Mutating a minibinder against a Maribacter NTF2 family protein

The target is a nuclear transport factor 2 (NTF2) family protein from Maribacter.

Target sequence: MKTSIFLLLWLPFMGLGQDVNQETQNELKALNERLFKEYTLNKNTKPLEECATEGFVLIAGNGMLETKDQAINGVDNVNVSEIKVQVDKVILSGNTGIVIGVLDMKGTIMGRPVPGKIRFSSTFLKFEDRWRLVTRTMTMMRRLE

Starting binder sequence: MTEEEKKELLKLLKMAKKVQAILSKRIDELKAEGADIEVIDAVANSRFVVAFGYGQNKAKFDN

Modelled complex:
């Protein structure tokens, strides 16, 4: 009987101590980051087109709504050279996931300098075994001391 | 408002109502499942923000 076989069986058992929710949180963090970075840095709307539901709405920093089509067609209004996506929290229950954090961008949006950091919330629901982006909110943060 | 602008605004209003309905259903399901209040509140907040934006856009359509 080989000790290594026993250790391999034990390792999967010790891995079960890791929260399954943590794996899903990491998945949602990565999806959220990919959606932001592809859109802003590469002007690539494909991840958003595939992930967002047809009814997706975005609440922009000024409080106005945008449709999925408006967000996709507006990609050229975002001229960002650097983006940091900081995730502060993932709220998760079954088929519901909400990623909350801060965007820190260098560049322009609608021809105006990004005035500061942006608080975001991305709401995902799982449909047909796929996480779909249902809505996103963006709030301008005041300059911090 | 142009006819094209009005058509786009109607599409926006329809999509916002659909998102509100989806989130409302999910809130009811989460309550029935006994989900933590933090989860329910996060979904409810998302719905509230969508409803707020809907109201602002609806006012423009009605004028």
């Amino acid at each position: 009987m080989k000790t290594s076989i026993f250790l391999l069986l034990w390792l999967p058992f010790m891995g079960l101590g890791q929260d399954v929710n943590q794996e899903t949180q990491n998945e949602l963090k990565a999806l959220n980051e990919r959606l932001f970075k592809e859109y802003t840095l590469n002007k690539n709307t494909k991840p958003l087109e595939e992930c967002a539901t047809e009814g997706f709405v975005l609440i922009a920093g000024n409080g106005m709504l945008e449709t999925k089509d408006q967000a996709i067609n507006g990609v050229d209004n975002v001229n960002v050279s650097e983006i940091k996506v900081q995730v502060d929290k993932v709220i998760l229950s079954g088929n519901t996931g909400i990623v909350i954090g801060v965007l820190d961008m260098k560049g322009t949006i609608m021809g105006r300098p990004v005035p500061g950091k942006i608080r975001f919330s991305s709401t995902f629901l799982k449909f047909e075994d796929r996480w779909r982006l249902v809505t996103r909110t963006m709030t301008m943060m005041r300059r911090l001391e | 408002m142009t006819e094209e602008e009005k058509k786009e605004l109607l599409k926006l209003l329809k999509m916002a109502k659909k998102v509100q309905a989806i989130l409302s259903k999910r809130i009811d399901e989460l309550k029935a499942e006994g989900a933590d209040i933090e989860v329910i509140d996060a979904v409810a907040n998302s719905r509230f923000v969508v409803a707020f934006g809907y109201g602002q856009n609806k006012a423009k359509f009605d004028n």

Every structure and change in binding described here is a computer prediction, and none was measured at the bench.

1. Q: Ile22, in the binder's first helix, only grazes target Leu125 and Phe127. Is p.Ile22Leu worth pursuing for binding? A: Yes, it is predicted to bind better, and it becomes the best design so far. Leu22 settles against both residues and also reaches target Val134. Leucine branches farther from the backbone than isoleucine, which probably puts the same hydrophobic bulk closer to this nonpolar patch.

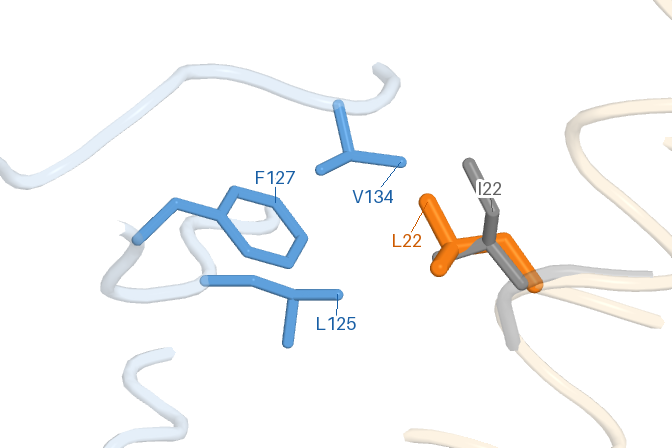
p.Ile22Leu with target Leu125, Phe127 and Val134, showing the old side chain in gray, the new in orange and target residues in blue. These views use one predicted model apiece and draw its polar contacts as dashes; some don't hold up in repeat predictions, and the text doesn't count them.

2. Q: Binder Met15, also in the first helix, lies against target loop residue Gly55. After p.Met15Lys, how well does this binder bind? A: Less well than before, by prediction, so the candidate is set aside. Lys15 leaves Gly55 for target Thr67. In this candidate it gains no hydrogen bond or salt bridge, so there may be little to repay the loss of methionine's packing.

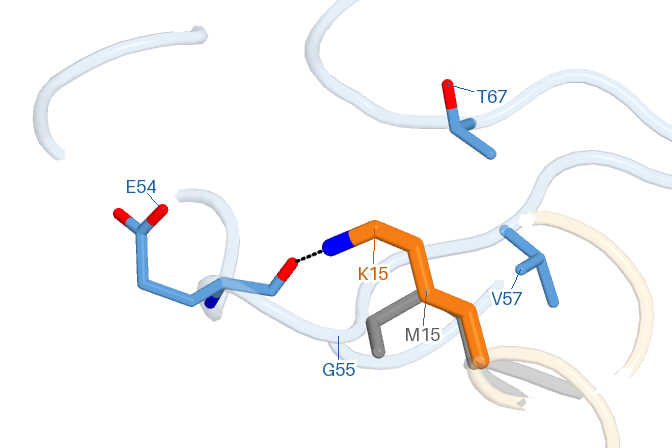
p.Met15Lys with target Glu54, Gly55, Val57 and Thr67.

3. Q: In the binder's first helix, Leu12 touches target Leu65, Glu66 and Thr67, and Met15 touches target Gly55. In its second, Glu38 forms a salt bridge with target Lys89. Could p.Leu12Thr, p.Met15Ile and p.Glu38Tyr together cost the binder some grip? A: Yes, the modelled grip loosens, and none is kept. Thr12 loses Glu66, Ile15 adds Thr67, and Tyr38 finds no lasting partner. Binder Val19 also parts from target Thr135. The broken salt bridge is a plausible cause, though the mutations cannot be judged separately here.

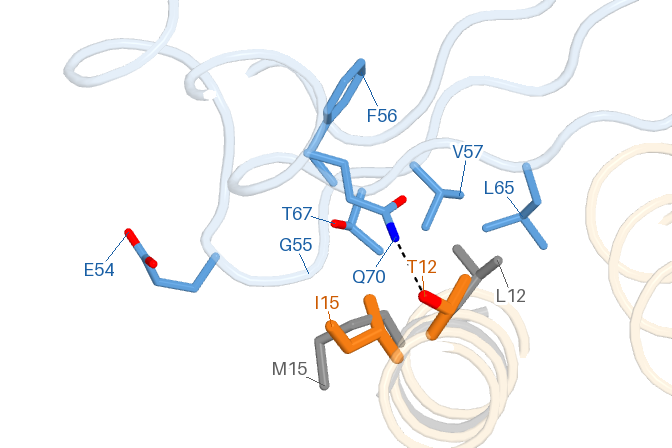
p.Leu12Thr and p.Met15Ile with target Gly55, Leu65 and Thr67.

4. Q: Binder Val19 (first helix) and Val50 (second helix) both rest on target Val57 and Thr135, and Val50 also meets target Ile59. Binder Phe52 has no consistent contact. Which way do p.Val19Tyr, p.Val50Ala and p.Phe52Tyr shift affinity? A: Downward; predicted affinity drops sharply, and the candidate is dropped. The binder cannot be placed reliably, so its new contacts are unknown. Enlarging one valine while shrinking the other may spoil their shared fit against the target's strands.

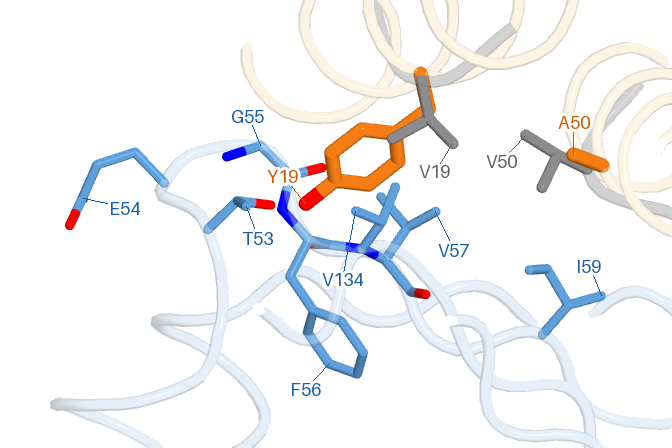
p.Val19Tyr and p.Val50Ala overlaid on the earlier design's pose, with target Gly55, Val57, Ile59 and Val134.

5. Q: Take binder Val19 alone, against target Val57 and Thr135. Should we expect p.Val19Leu to leave binding intact, or change it? A: Change it, much for the worse in the prediction, so valine stays. No dependable complex emerges. Since leucine is also hydrophobic, the likely difficulty is shape: this spot may have no room for a longer side chain.

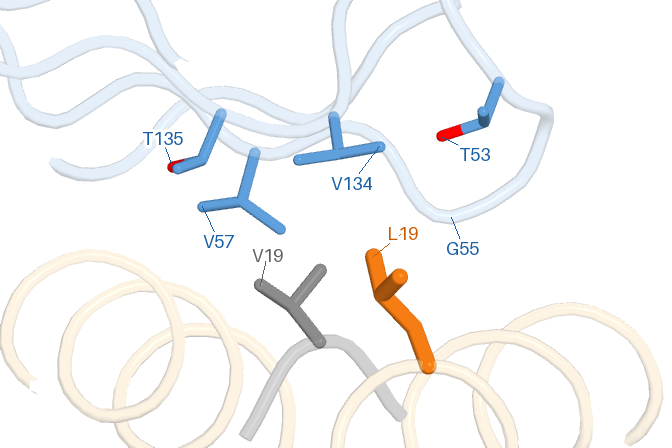
p.Val19Leu with target Gly55, Val57, Val134 and Thr135.

6. Q: Binder Leu12 lies along target Leu65, Glu66 and Thr67. Would swapping the best design so far for the p.Leu12Val candidate improve binding? A: No, it is predicted to be a lateral change, and leucine stays. Val12 gives up Glu66 but holds Leu65 and Thr67, suggesting that a smaller hydrophobic residue supplies the packing that matters here.

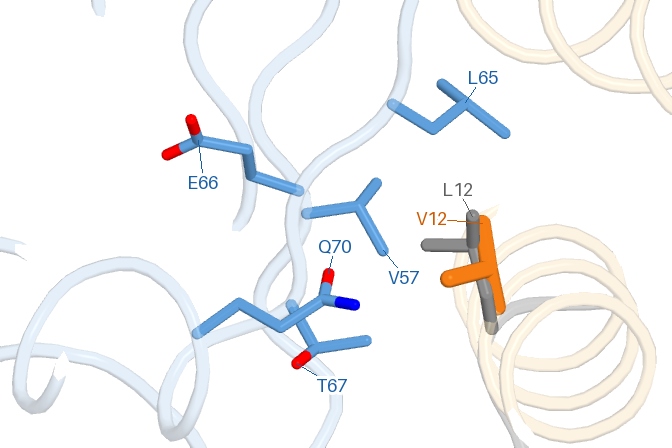
p.Leu12Val with target Leu65, Glu66 and Thr67.

7. Q: Along the binder's second helix, Glu38 pairs with target Lys89, Val39 meets target Ile91 and Ser93, and Val49 meets target Ile59 and Thr137. Is a candidate with p.Glu38Lys, p.Val39Leu and p.Val49Glu worth pursuing? A: No, it is predicted to bind far worse and is discarded. Its position on the target is uncertain, and each mutation is suspect. Lysine could repel Lys89, leucine could crowd Ile91, and glutamate brings charge beside nonpolar Ile59.

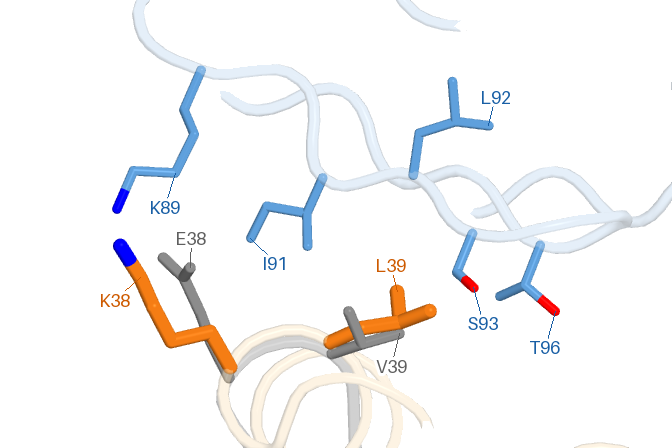
p.Glu38Lys and p.Val39Leu with target Lys89, Ile91 and Ser93.

8. Q: Binder Val39 sits against the target strand bearing Ile91 and Ser93. After p.Val39Glu, how well does this binder bind? A: Far less well, according to the prediction, so we keep valine. There is no trustworthy arrangement to inspect, but a longer, charged side chain would probably have to shed water beside Ile91 with little in return.

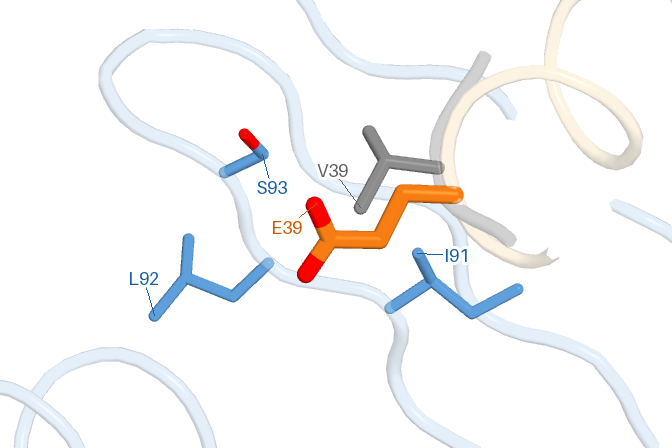
p.Val39Glu with target Ile91, Leu92 and Ser93.

9. Q: Binder Val50 covers target Val57, Ile59 and Thr135. Could p.Val50Ser cost the binder some of its grip? A: Yes, the computed grip loosens greatly, and the mutation is rejected. The modelled binder has no clear seat on the target. Small, polar serine is probably a poor cover for this largely hydrophobic surface.

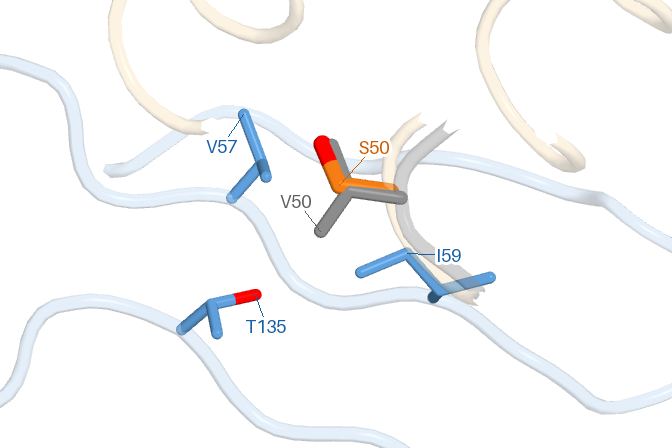
p.Val50Ser overlaid on the earlier design's pose, with target Val57, Ile59 and Thr135.

10. Q: Return to binder Val39, beside target Ile91 and Ser93. In which direction does p.Val39Phe shift affinity? A: Downward; expected affinity falls steeply, and valine remains. How the chains would meet is unresolved. Phenylalanine preserves the nonpolar character, so its large, rigid ring may simply exceed the space between helix and strand.

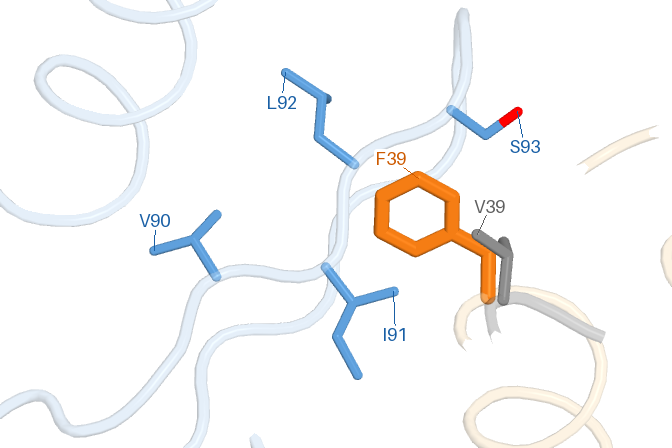
p.Val39Phe overlaid on the earlier design's pose, with target Val90, Ile91, Leu92 and Ser93.

11. Q: Now add just one carbon to binder Val39, still facing target Ile91 and Ser93. Should we expect p.Val39Leu to leave binding intact, or change it? A: Change it; predicted binding is far worse, and the candidate goes no further. Leu39 keeps both partners and adds target Thr96, while Ile91 gains contact with binder Glu38 and loses binder Ala42. That exchange suggests the longer side chain shifts the helix, though the contacts alone hardly explain so large a loss.

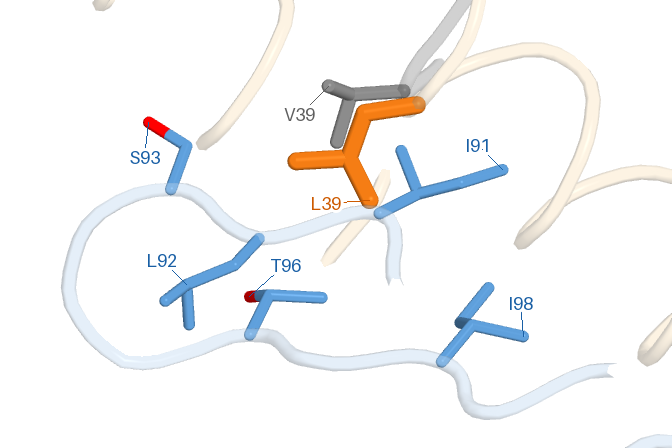
p.Val39Leu with target Ile91, Ser93, Thr96 and Ile98.

12. Q: Binder Leu12 touches target Leu65, Glu66 and Thr67, and binder Leu22 touches target Leu125, Phe127 and Val134. Gly53, in the binder's second helix, skims target Ile59, Gly63 and Leu65. Would adopting p.Leu12Val, p.Leu22Arg and p.Gly53Trp improve our binder? A: No, it is a large predicted setback, and none is retained. Val12 loses Glu66, Arg22 keeps leucine's partners, and Trp53 presses on the residues glycine skimmed, while binder Val50 loses Ile59. Since p.Leu12Val alone is about neutral, suspicion falls on arginine's charge in a hydrophobic patch, tryptophan's bulk displacing Val50, or both.

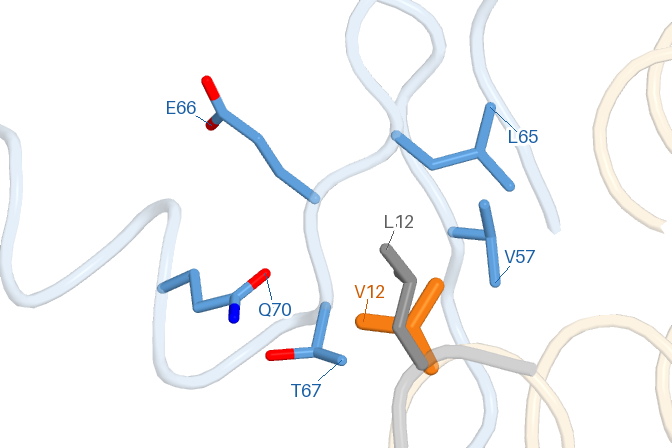
p.Leu12Val with target Val57, Leu65, Glu66, Thr67 and Gln70.

13. Q: In the binder's first helix, Glu8 brushes target Gln70, Met15 rests on target Gly55, and Arg26 hydrogen-bonds to target Thr96 while leaning on target Leu125. Is the combination of p.Glu8Asn, p.Met15Asn and p.Arg26Tyr worth pursuing? A: No, its computed binding is far worse, so it is left behind. The complex is too uncertain to read. Losing arginine's hydrogen bond or methionine's nonpolar reach could matter, but neither is isolated.

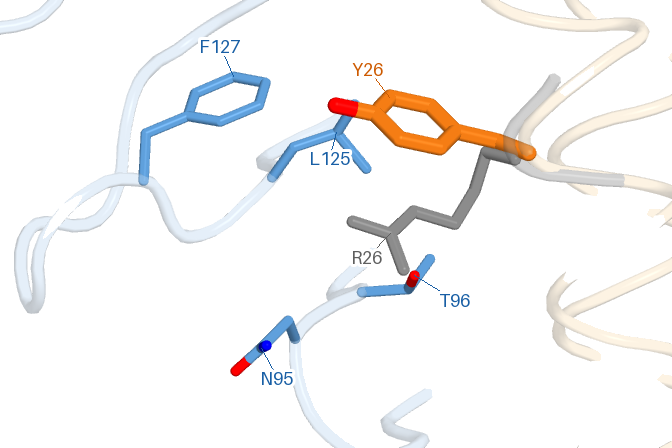
p.Arg26Tyr overlaid on the earlier design's pose, with target Asn95, Thr96, Leu125 and Phe127.

14. Q: Binder Leu12 contacts target Leu65, Glu66 and Thr67, binder Met15 contacts target Gly55, and Asn63, at the binder's tail, has no regular partner. After p.Leu12Val, p.Met15Lys and p.Asn63Gln, how well does this binder bind? A: Better than before, by prediction, and all three join Leu22 in the best design so far. Val12 holds Leu65 and Thr67. Lys15 touches Gly55 and Thr67 and hydrogen-bonds to the backbone of target Glu54. Gln63 stays unengaged, and binder Val19 loses target Thr135. Alone, p.Met15Lys fares worse and p.Leu12Val about the same. Perhaps the smaller neighbour lets lysine reach the backbone, though a contribution from Gln63 cannot be excluded.

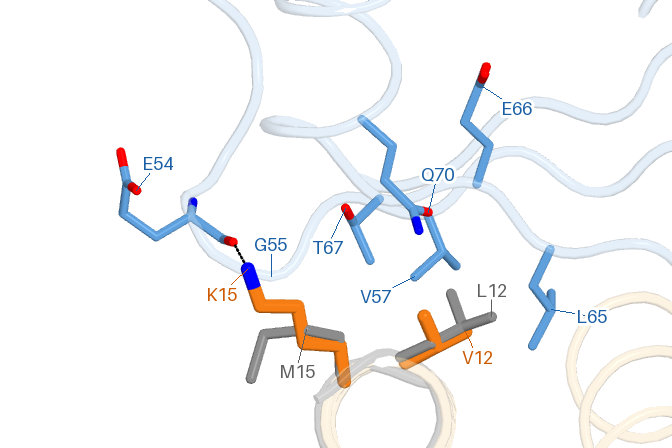
p.Leu12Val and p.Met15Lys with target Glu54, Gly55, Leu65 and Thr67.

15. Q: Binder Val19 now rests on target Val57, and binder Arg26 on target Leu125. Gln56, in the binder's second helix, lightly meets target Asn62 and Gly63. Could p.Val19Ile, p.Arg26Ser and p.Gln56Glu cost some grip? A: Yes, the predicted grip loosens severely, and the candidate is passed over. No reliable placement is found. Crowding at position 19 would fit the leucine result there, but shortening Arg26 or adding charge beside the target loop may also hurt.

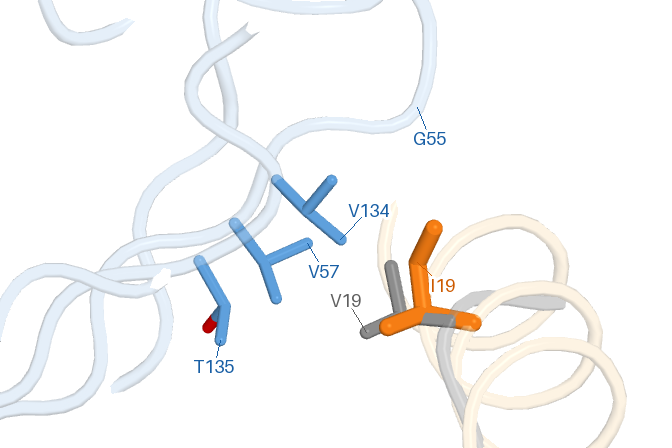
p.Val19Ile overlaid on the earlier design's pose, with target Gly55, Val57, Val134 and Thr135.

16. Q: Binder Leu23 (first helix) just reaches target Thr123, Val134 and Thr135. Binder Ala42 (second helix) sits on target Ile91, and binder Gln56 brushes target Asn62 and Gly63. Which way do p.Leu23Val, p.Ala42Arg and p.Gln56Arg shift affinity? A: Downward; modelled affinity drops a long way, and none carries forward. The new contacts cannot be established. Arginine may not fit where alanine lies close to the strand, although the other mutations could share the blame.

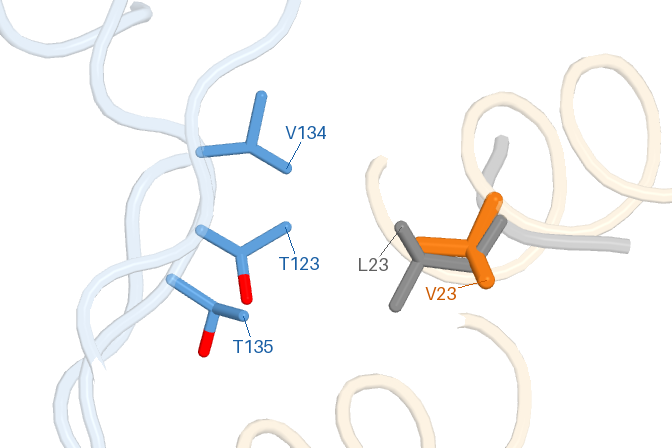
p.Leu23Val overlaid on the earlier design's pose, with target Thr123, Val134 and Thr135.

17. Q: Binder Glu38 makes its salt bridge with target Lys89. Should we expect p.Glu38Asp to leave binding intact, or change it? A: Change it, for the worse as computed, so glutamate stays. Asp38 makes no sustained contact with the target. It has the same charge but is one carbon shorter, which suggests that the salt bridge depends on reach.

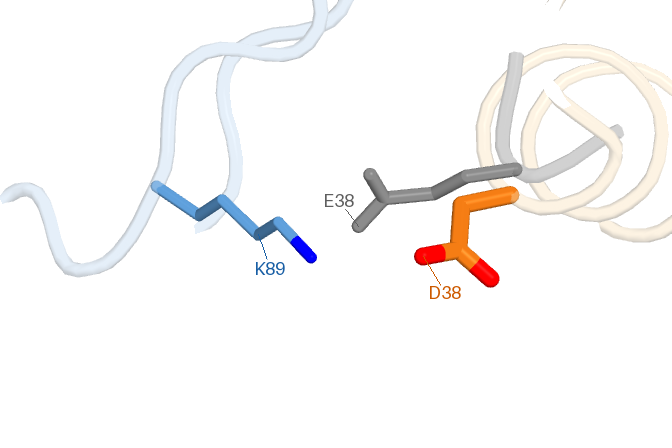
p.Glu38Asp with target Lys89.

18. Q: Binder Leu23 makes only glancing contact with target Thr123, Val134 and Thr135. Would switching to the p.Leu23Ile candidate improve our binder? A: No, the prediction is a major setback, and leucine is retained. The complex is poorly defined, and such light original contacts do not explain the loss. Branching next to the backbone might disturb the helix or its packing within the binder.

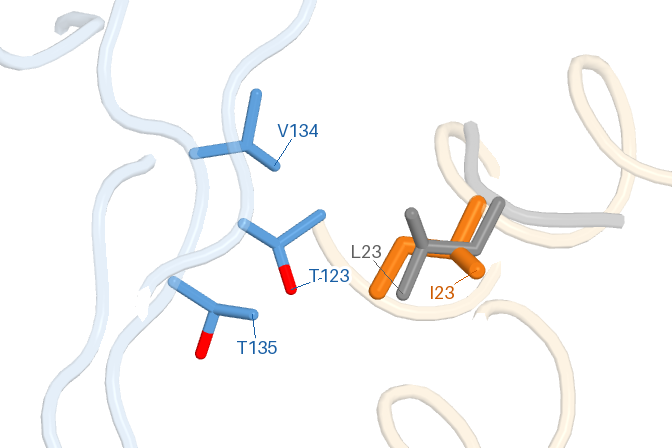
p.Leu23Ile with target Thr123, Val134 and Thr135.

19. Q: Binder Val49 lies against target Ile59 and Thr137. Is p.Val49Trp worth pursuing for binding? A: Yes, it is predicted to bind far better and becomes the best design so far. Trp49 gives up Ile59, keeps Thr137 and extends to target Gly61 and Thr139, while binder Glu38 gains contact with target Ile91. The broad indole ring probably covers surface beyond valine's reach, with glycine's lack of a side chain leaving it room.

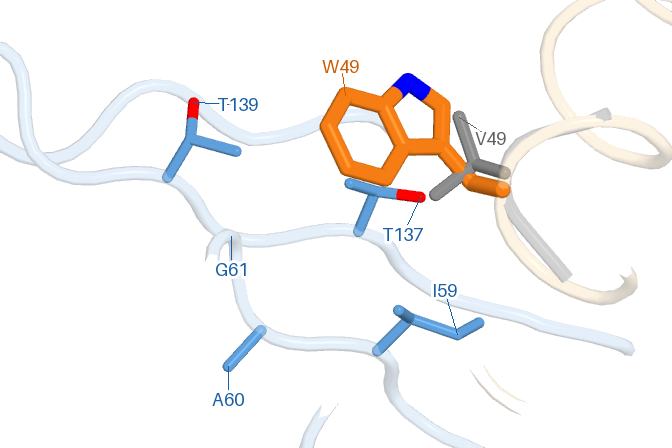
p.Val49Trp with target Ile59, Gly61, Thr137 and Thr139.

The best design overall is candidate 19, which carries p.Leu12Val, p.Met15Lys, p.Ile22Leu, p.Val49Trp and p.Asn63Gln and is predicted to bind far better than the starting binder.

Final binder sequence: MTEEEKKELLKVLKKAKKVQALLSKRIDELKAEGADIEVIDAVANSRFWVAFGYGQNKAKFDQ

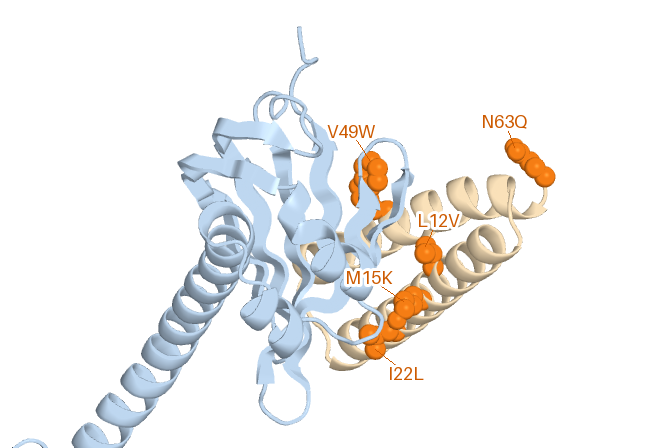
The final complex, with the target in pale blue, the binder in pale orange and side chains that differ from the start as orange spheres.

What does this target want from a binder? The predictions favor two helices laying closely fitted hydrophobic side chains across its strands. The clearest gains come from tryptophan at binder position 49, over target Gly61, Thr137 and Thr139, and leucine at 22, against target Leu125, Phe127 and Val134. Valine is favored at binder positions 19 and 50, over target Val57, and at 39, which shares target Ile91 with binder Ala42. Position 12 accepts leucine or valine.

Around that core, the predictions favor polar side chains that can reach their partners. Binder Glu38 pairs with target Lys89, and binder Lys15, favored only alongside Val12 and Gln63, bonds to the backbone of target Glu54. The final model also has hydrogen bonds from binder Arg26 to target Asn95 and Thr96, binder Ser46 to target Thr123, and binder Asn57 to target Gly63, though no candidate tests these alone. On the binder, the predictions argue against enlarging Val19 or Val39, making Val50 small and polar, shortening Glu38, or replacing Leu23 with isoleucine.